# Fitting a nanobody to an acidic, partly hydrophobic site

The site in question mixes aliphatic and aromatic side chains with aspartates and glutamates. A binder has to cover the hydrophobic groups without cutting the carboxylates off from water, unless it gives them new polar partners. The target is a protein annotated as thymidylate synthase from Cytophagales, possibly a single domain of it, and the binder is a nanobody (VHH) of 118 residues.

Target sequence: MSTKYKLSDQQVSTSFSEESVILNHTKGTYYNLNEVGTLIWNVLQKQEADAPFLAEKVAEEYDVSAHECLPDIQSVLDDLVNEQLVEKIQ

Starting nanobody: EVQLVESGGGLVQPGRSLTLSCAASGFTVGLSAMGWYRQAPGKQRELVAAISREKINYADSVKGRFTISRDNAKNSIYLQMNSLRPEDTALYYCAAKLAFNIFDKTYWGQGTQVTVSS

Backbone model:
Amino acid sequence: MSTKYKLSDQQVSTSFSEESVILNHTKGTYYNLNEVGTLIWNVLQKQEADAPFLAEKVAEEYDVSAHECLPDIQSVLDDLVNEQLVEKIQ
Amino acid sequence: EVQLVESGGGLVQPGRSLTLSCAASGFTVGLSAMGWYRQAPGKQRELVAAISREKINYADSVKGRFTISRDNAKNSIYLQMNSLRPEDTALYYCAAKLAFNIFDKTYWGQGTQVTVSS
């Protein structure tokens, strides 16, 4: 059973080109995402997703396997949750 | 946990070669921006070479002498240092910015000493 994730109401974001800037407007903190991080962010803007789904999306765009990058994906999702930019869904 | 472990430093004579290695764990090297930095006593830390998915950059002082490379299967990067000079003497650090880096954090190894002396 995989944990799904969605964007938090405590953030606003804007994307330009291949990068994103996110503001946690409750904490007043800014965050930047590079191209690979923005890919994950854009998926979450359109739908709820679990880590395996996000890893597959990365593997479709970049020369890595989903298995190789899954730990990286889980790590960034944990960071996003801890920063209240993303929420876990039951 | 992110870890970077440098190796391959040592004492060598001018004109000789060394290969530095940086073994990474806790993240995927092939998706990350990585590089080698060096710091001589009393000087600021400076970029030596950087490698990302699509490009390689070198400091002017090492162009043509040093080569950075990546081995995704070993999750490692390397620095081949040829025609070493006394001014290349420094503590050499491996550095990484992860592909999924919301904090703009740079991870550093502990460094490996290179000493070029007669």

Nothing here is measured: the structures and the effects on binding are a prediction model's estimates, presumably sensible ones. Numbering runs sequentially along each chain and follows no antibody scheme.

In the starting model, the binder's CDR1 places T28 against target E68 and D72, and L31 against target Y62 and V64. Binder R53, in CDR2, also rests on Y62. From CDR3, A99 meets target N34 and V36, F100 sits among mostly hydrophobic target residues, and I102 and F103 together cover target Y31, L33, D79, L80 and E83.

Each mutant is made from the incumbent, the best design so far, and is compared with it. All substitutions are in the binder.

## 1. Positions 31 and 103

L to W at position 31, with F to Y at position 103, is far inferior by the score. In the incumbent, binder L31 lies against target Y62 and V64, and binder F103 against target Y31, D79 and E83. The mutant cannot be placed reliably on the target. The bulky indole or the added hydroxyl may fit poorly, but their effects cannot be separated.

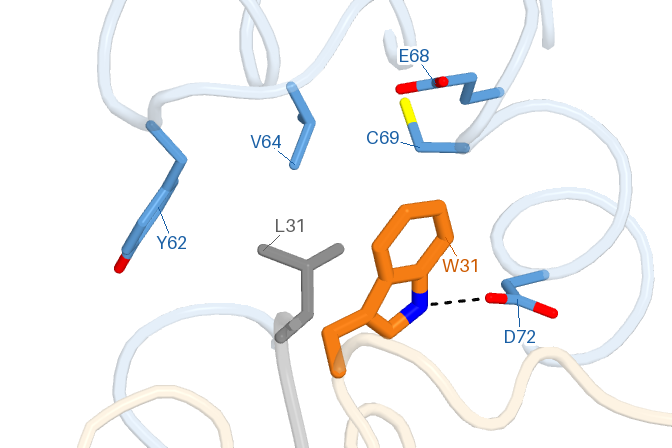
L to W at position 31, with the old side chain gray, the new one orange, and target Y62, V64, E68, C69 and D72 blue. These views use one predicted model apiece and draw its polar contacts as dashes; only those that persist from model to model count as bonds in the text.

## 2. Position 31

L to M at position 31 gives a mutant that is inferior by the score. The model finds no convincing arrangement, so it is unknown whether methionine keeps leucine's contacts with target Y62 and V64. Both side chains are hydrophobic and similar in size, which suggests that leucine's branched, less flexible shape matters against this target loop.

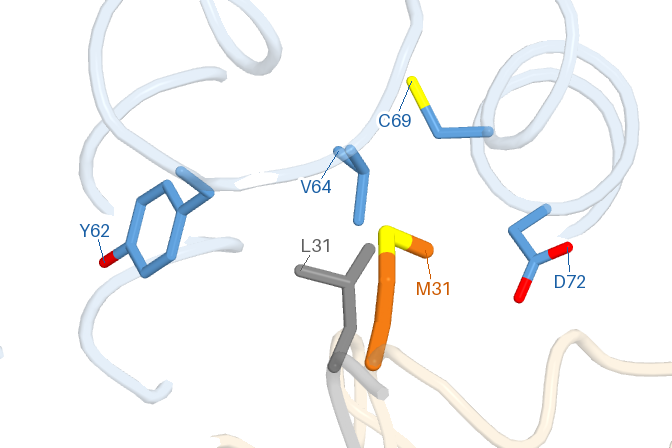
L to M at position 31, beside target Y62, V64, C69 and D72.

## 3. Positions 27 and 100

Combining F to N at position 27 with F to L at position 100 proves far inferior by the score. Binder F27 only grazes target D72, whereas binder F100 is surrounded by target V36, G37, I40, V58, D72, I73 and V76. No dependable complex emerges. Leucine may underfill that pocket, or asparagine may unsettle CDR1, where an aromatic residue often supports the fold.

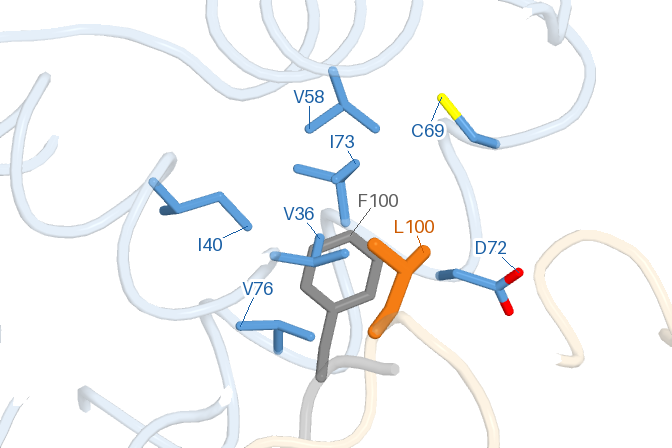
F to L at position 100, among target V36, I40, V58, D72, I73 and V76.

## 4. Position 101

With N to H at position 101, the mutant is inferior by the score. Binder N101, in CDR3, makes only marginal contact with target N32, and the mutant's placement is uncertain. The contacts do not explain the loss.

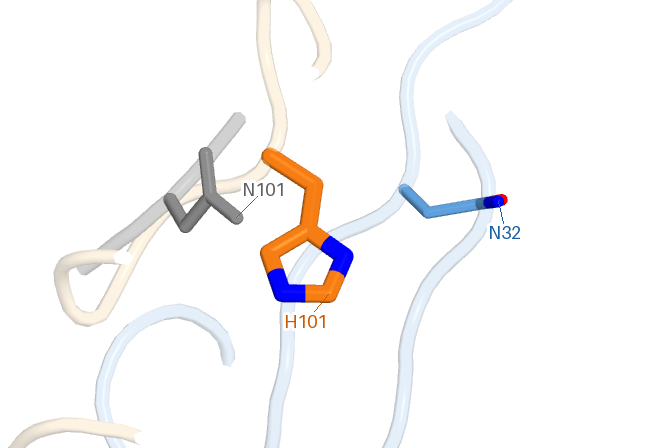
N to H at position 101, next to target N32.

## 5. Position 53

R to S at position 53 is about level by the score, and the starting design remains the incumbent. Serine still touches target Y62, so that contact does not need a long cationic side chain. Elsewhere, binder E54 comes close to the similarly charged target E35, and binder T28 loses its hydrogen bond to the backbone of target E68, with no evident net cost.

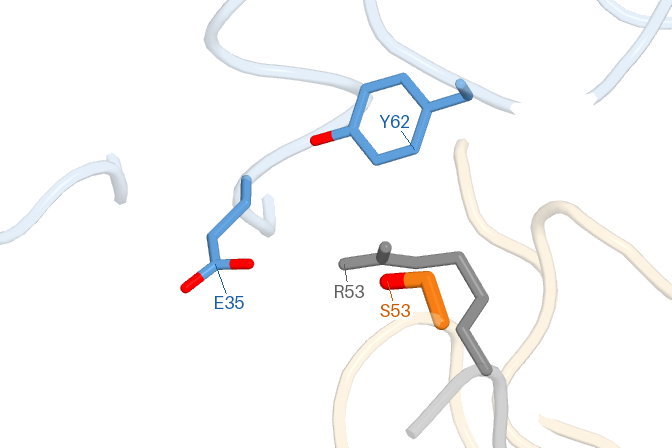
R to S at position 53, with target E35 and Y62.

## 6. Positions 28 and 103

The mutant carrying T to Y at position 28 and F to I at position 103 is far inferior by the score. Binder T28 hydrogen-bonds to target D72 and to the backbone of target E68, a short-range arrangement that tyrosine's distant hydroxyl is unlikely to copy. Isoleucine removes the ring that lies on target Y31, D79 and E83. With no trustworthy model of the complex, either substitution could be responsible.

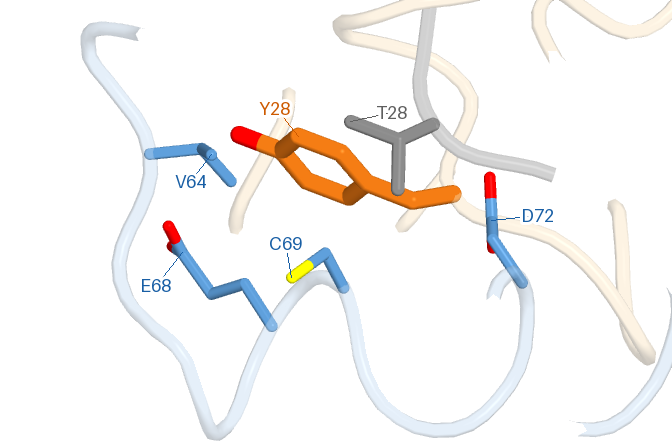
T to Y at position 28, near target V64, E68, C69 and D72.

## 7. Positions 27 and 103

F to Y at position 27 and F to W at position 103 together roughly tie with the incumbent by the score, and are not kept. Binder Y27 skims target D72 as phenylalanine does. Binder W103 leaves the old partners to lie on target V21 and Y30, forming a backbone-to-backbone hydrogen bond with Y30.

The nanobody shifts as well. Its L31 gains target N34, V36 and D72, while its T28, A99 and F100 lose contacts with target E68, N34 and V36, respectively. Gains and losses appear to cancel.

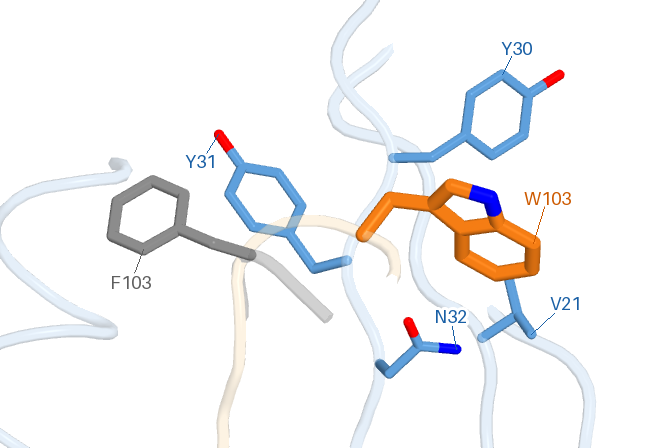
F to W at position 103, with the old binder laid onto the new pose, beside target V21, Y30, Y31 and N32.

## 8. Positions 32 and 100

S to A at position 32, with F to Y at position 100, is superior by the score and becomes the incumbent. Neither residue at binder position 32 holds a steady target contact. Binder Y100 keeps a ring against target V36, D72 and V76, gives up target G37, I40, V58 and I73, and adds a hydrogen bond to D72. Binder L31 also reaches D72, and the backbone of binder L98 bonds to target N34, while binder F103 loses target Y31.

Tyrosine plausibly suits a hydrophobic pocket with a carboxylate at its edge. An indirect contribution from alanine cannot be excluded.

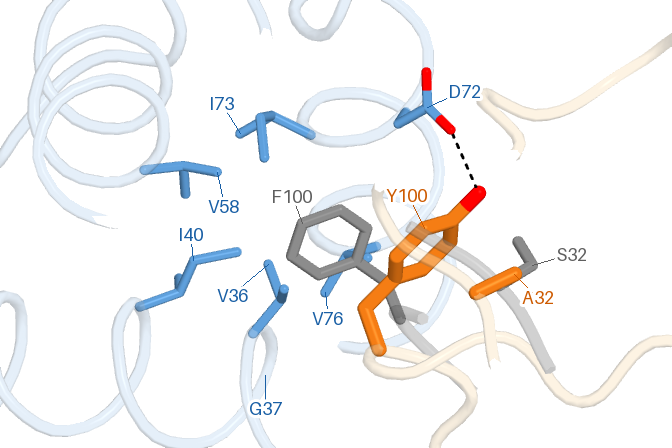
F to Y at position 100 and S to A at position 32, with target V36, G37, I40, V58, D72, I73 and V76.

## 9. Position 28

T to K at position 28 turns out inferior by the score. Lysine lies along target E68 and retains the backbone hydrogen bond to target D72, but threonine's side-chain bond to D72 is gone. Binder R53 also loses its bond to the backbone of target E61, although binder N72, in the framework, gains one to target D63. Despite its acidic neighbours, the lysine forms no salt bridge, which may leave the lost bonds uncompensated.

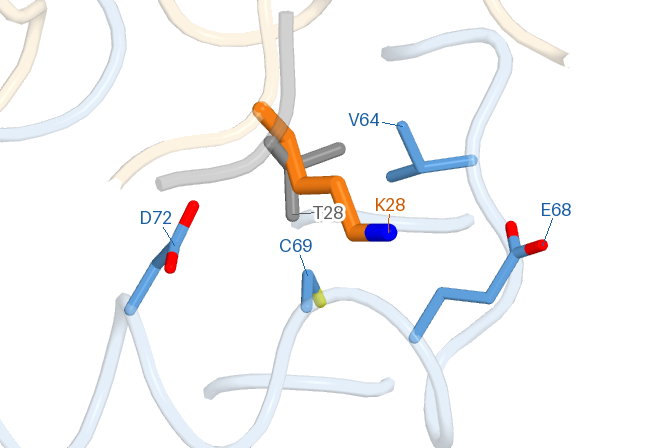
T to K at position 28, alongside target V64, E68, C69 and D72.

## 10. Positions 28 and 99

Pairing T to H at position 28 with A to H at position 99 is superior by the score, and both substitutions are carried forward. Binder H28 trades the side-chain bond to target D72 for packing against target V64 and E68, keeping its backbone bond to D72.

Binder A99 touches target V36 and shares a backbone-to-backbone hydrogen bond with it. H99 preserves these, extends the backbone bonding to target G37, and both rests on and hydrogen-bonds to target E35. A closer fit to the start of this target helix could explain the gain, though the pair does not isolate it.

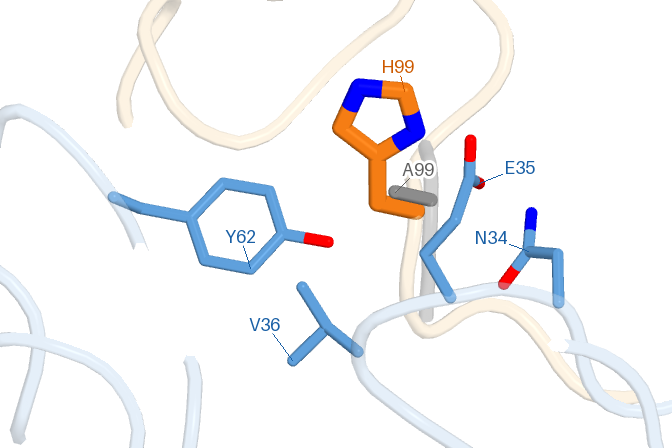
A to H at position 99, with target N34, E35, V36 and Y62.

## 11. Positions 28 and 100

H to E at position 28 plus Y to Q at position 100 is far inferior by the score. The model cannot settle on a complex. Glutamate brings negative charge to where binder H28 meets target E68 and D72. Glutamine can form hydrogen bonds, but lacks the ring that binder Y100 lays against target V36 and V76. Repulsion and lost packing are both plausible causes.

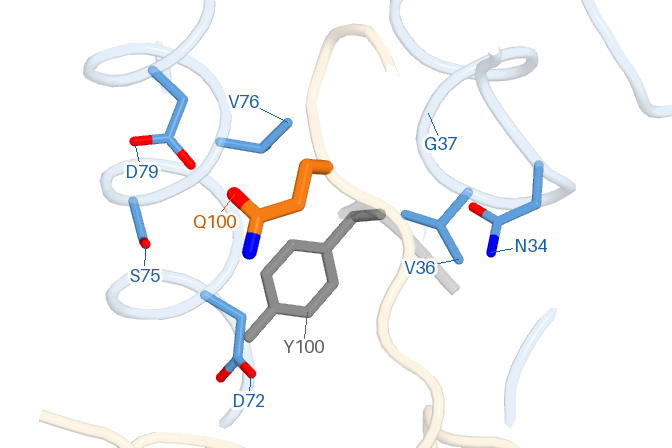
Y to Q at position 100, with the mutant laid onto the earlier design's pose, near target N34, V36, G37, D72 and V76.

## 12. Position 101

N to H at position 101, now made in the current incumbent, is far inferior by the score. Histidine brushes target N32 and N34 just as asparagine does. The differences lie nearby: binder Y100 loses its backbone hydrogen bond to target N34, and binder F103 comes away from target D79. Position 101 may therefore help set the shape of CDR3, which would also fit mutant 4.

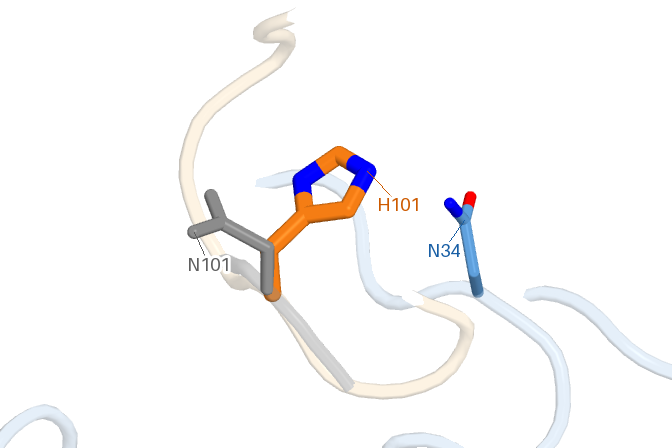
N to H at position 101, next to target N34.

## 13. Positions 28 and 54

H to T at position 28 and E to D at position 54 leave the design about even by the score, so the incumbent stands. Threonine exchanges histidine's packing on target V64 and E68 for hydrogen bonds to target D72 and the E68 backbone. Binder position 54 has no lasting target contact in either form, and binder L31 picks up target V58.

Unless the aspartate masks a difference, threonine and histidine serve about equally at position 28. That points to position 99 as the likelier source of the gain in mutant 10.

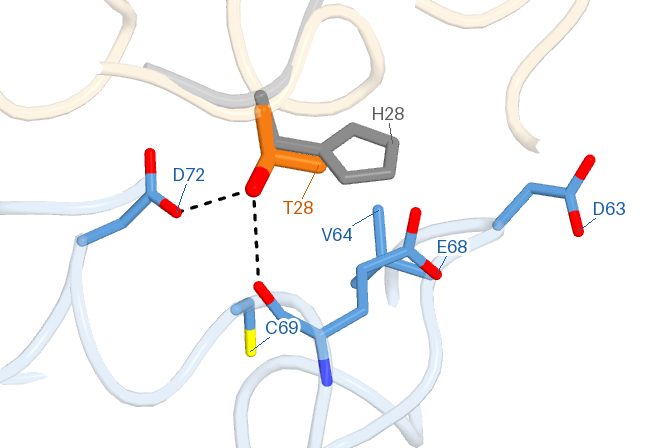
H to T at position 28, beside target D63, V64, E68, C69 and D72.

## 14. Positions 30 and 100

With G to V at position 30 and Y to R at position 100, the mutant is far inferior by the score. Valine, like glycine, only skirts the target loop from Y62 to V64. Arginine forms a salt bridge with target D72 and still touches target V76, but loses target V36 and the backbone bond to target N34. Binder H28, L31 and N72 lose contacts with target D72, V64 and D63, respectively. Whichever substitution causes this disruption, the salt bridge does not make up for it.

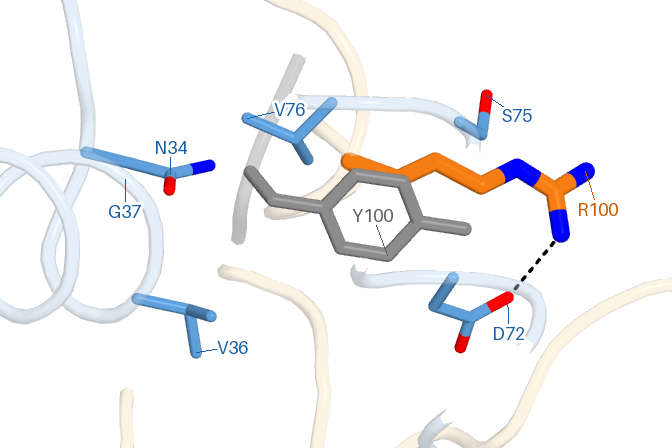
Y to R at position 100, among target N34, V36, G37, D72, S75 and V76.

## 15. Positions 30 and 101

G to N at position 30, together with N to S at position 101, comes out far inferior by the score. Binder N30 gains a hydrogen bond to the backbone of target D63, and binder S101 stays peripheral, near target N32 and L33. Binder H28 now bonds to target D72 through its side chain instead of its backbone, binder L31 loses target V64, and binder R53 loses the backbone of target E61. A side chain at position 30 may displace CDR1, but serine could also disturb CDR3.

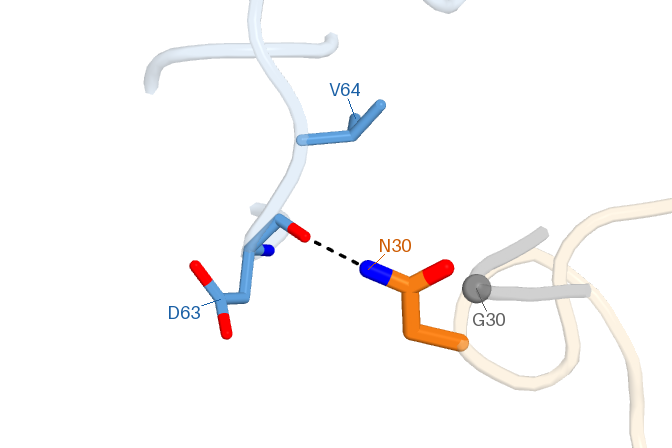
G to N at position 30, with target D63 and V64.

## 16. Position 30

G to F at position 30, on its own, is far inferior by the score. Binder G30 lies at the fringe of target Y62 and V64, and with phenylalanine no reliable docking is predicted. Together with the valine and asparagine mutants, this suggests that there is little room for a side chain, or that CDR1 needs backbone angles that glycine adopts most easily.

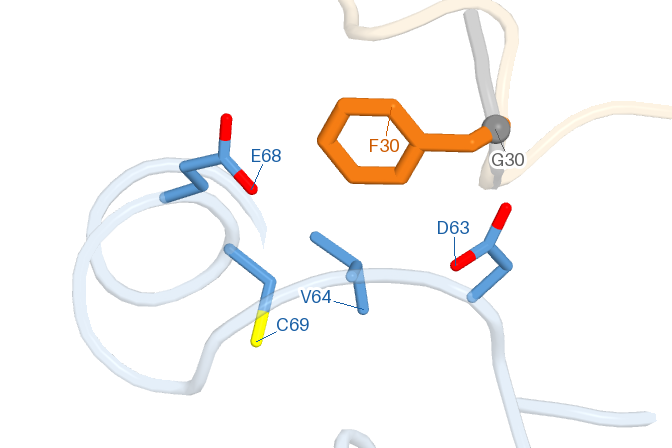
G to F at position 30, near target D63, V64, E68 and C69.

## 17. Position 99

H to L at position 99 is superior by the score, and this mutant takes over as the incumbent. Leucine gives up the hydrogen bond to target E35, but keeps the packing on target E35 and V36 and the backbone bonds to target V36 and G37. Binder L31 gains target V58. The polar bond seems dispensable, and an aliphatic side chain may better match the valine and the methylene groups of the glutamate.

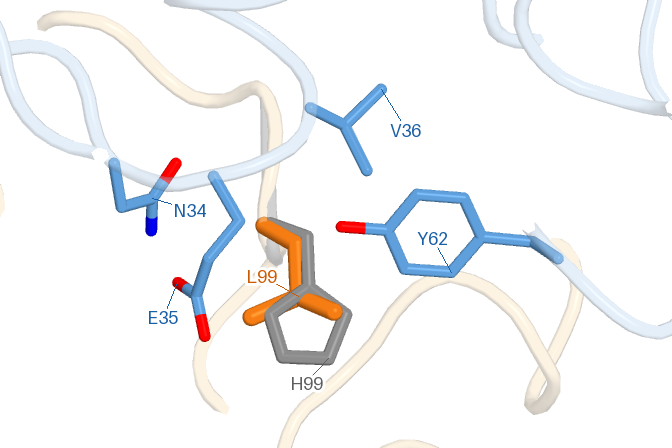
H to L at position 99, against target N34, E35, V36 and Y62.

## 18. Positions 53 and 99

R to N at position 53 with L to H at position 99 yields a mutant inferior by the score. Asparagine stays on target Y62 but lacks arginine's salt bridge to target E61 and its bond to the E61 backbone. Histidine regains the bond to target E35 and also touches Y62, while binder L31 loses target V58. Reversing the previous substitution could account for the decline by itself, so the cost of removing arginine is unclear.

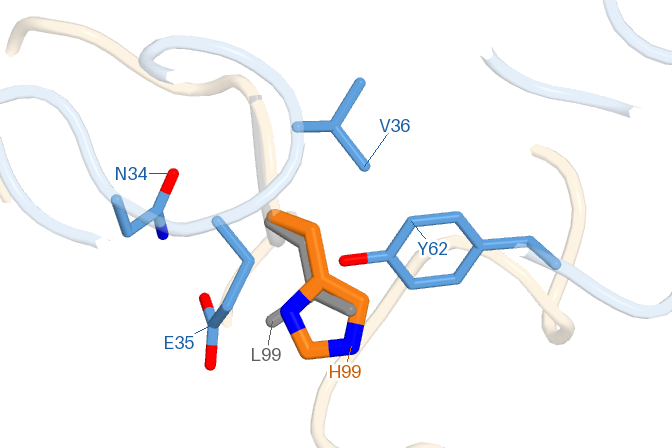
L to H at position 99, beside target N34, E35, V36 and Y62.

## 19. Position 31

L to N at position 31 is far inferior by the score. In the incumbent, binder L31 nestles among target V58, Y62, V64 and D72, whereas the mutant has no well-defined position on the target. Asparagine is branched like leucine, but burying its amide in this largely nonpolar patch probably costs hydration with little in return.

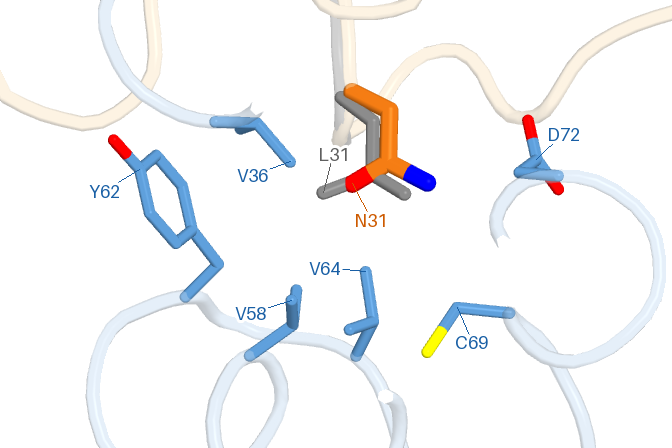
L to N at position 31, with the mutant laid onto the earlier design's pose, among target V36, V58, Y62, V64, C69 and D72.

## The resulting design

The best design overall is mutant 17, which is far superior to the start by the score and has a moderately confident predicted interface. It carries T to H at position 28, S to A at position 32, A to L at position 99 and F to Y at position 100.

Final nanobody: EVQLVESGGGLVQPGRSLTLSCAASGFHVGLAAMGWYRQAPGKQRELVAAISREKINYADSVKGRFTISRDNAKNSIYLQMNSLRPEDTALYYCAAKLLYNIFDKTYWGQGTQVTVSS

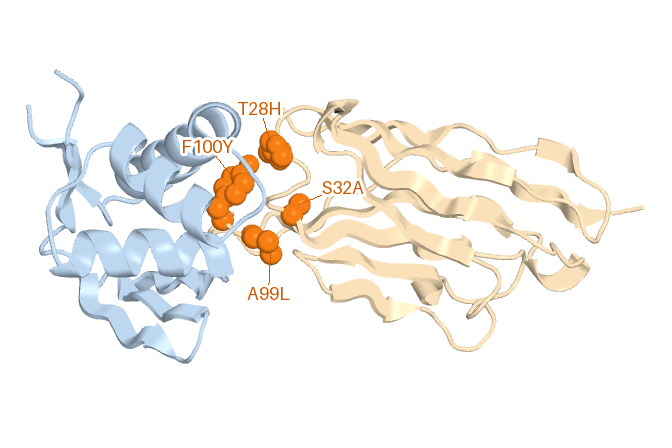
The whole final complex, with the target pale blue, the binder pale orange, and side chains that differ from the start as orange spheres.

## What this target wants from a binder

In CDR3, the predictions favor hydrophobic packing supported by backbone hydrogen bonds. The main chain of binder positions 98 to 100 bonds to target N34, V36 and G37. Leucine is preferred over histidine at position 99. At position 100 the favored design has tyrosine, which covers target V36 and V76 while bonding to target D72. Every mutant without an aromatic ring there fares far worse, although each carries a second substitution. Binder I102, which is never varied, and F103 extend the interface over target Y31, D79 and E83.

In CDR1, the predictions favor glycine at position 30 and leucine at position 31, facing the target loop around Y62 and V64. Position 28 accepts threonine or histidine, with its backbone bonded to target D72. Binder R53 and N72 add polar contacts with target E61 and D63, though serine is tolerated at position 53 in the starting design.

The substitutions to avoid on the clearest evidence are lysine at binder position 28, phenylalanine at 30, methionine or asparagine at 31, and histidine at 101. Acidic as the site is, neither mutant that introduces lysine or arginine improves predicted binding. Residues with hardly any target contact, such as binder G30 and N101, still deserve caution, since they may position the neighbours that carry the interface.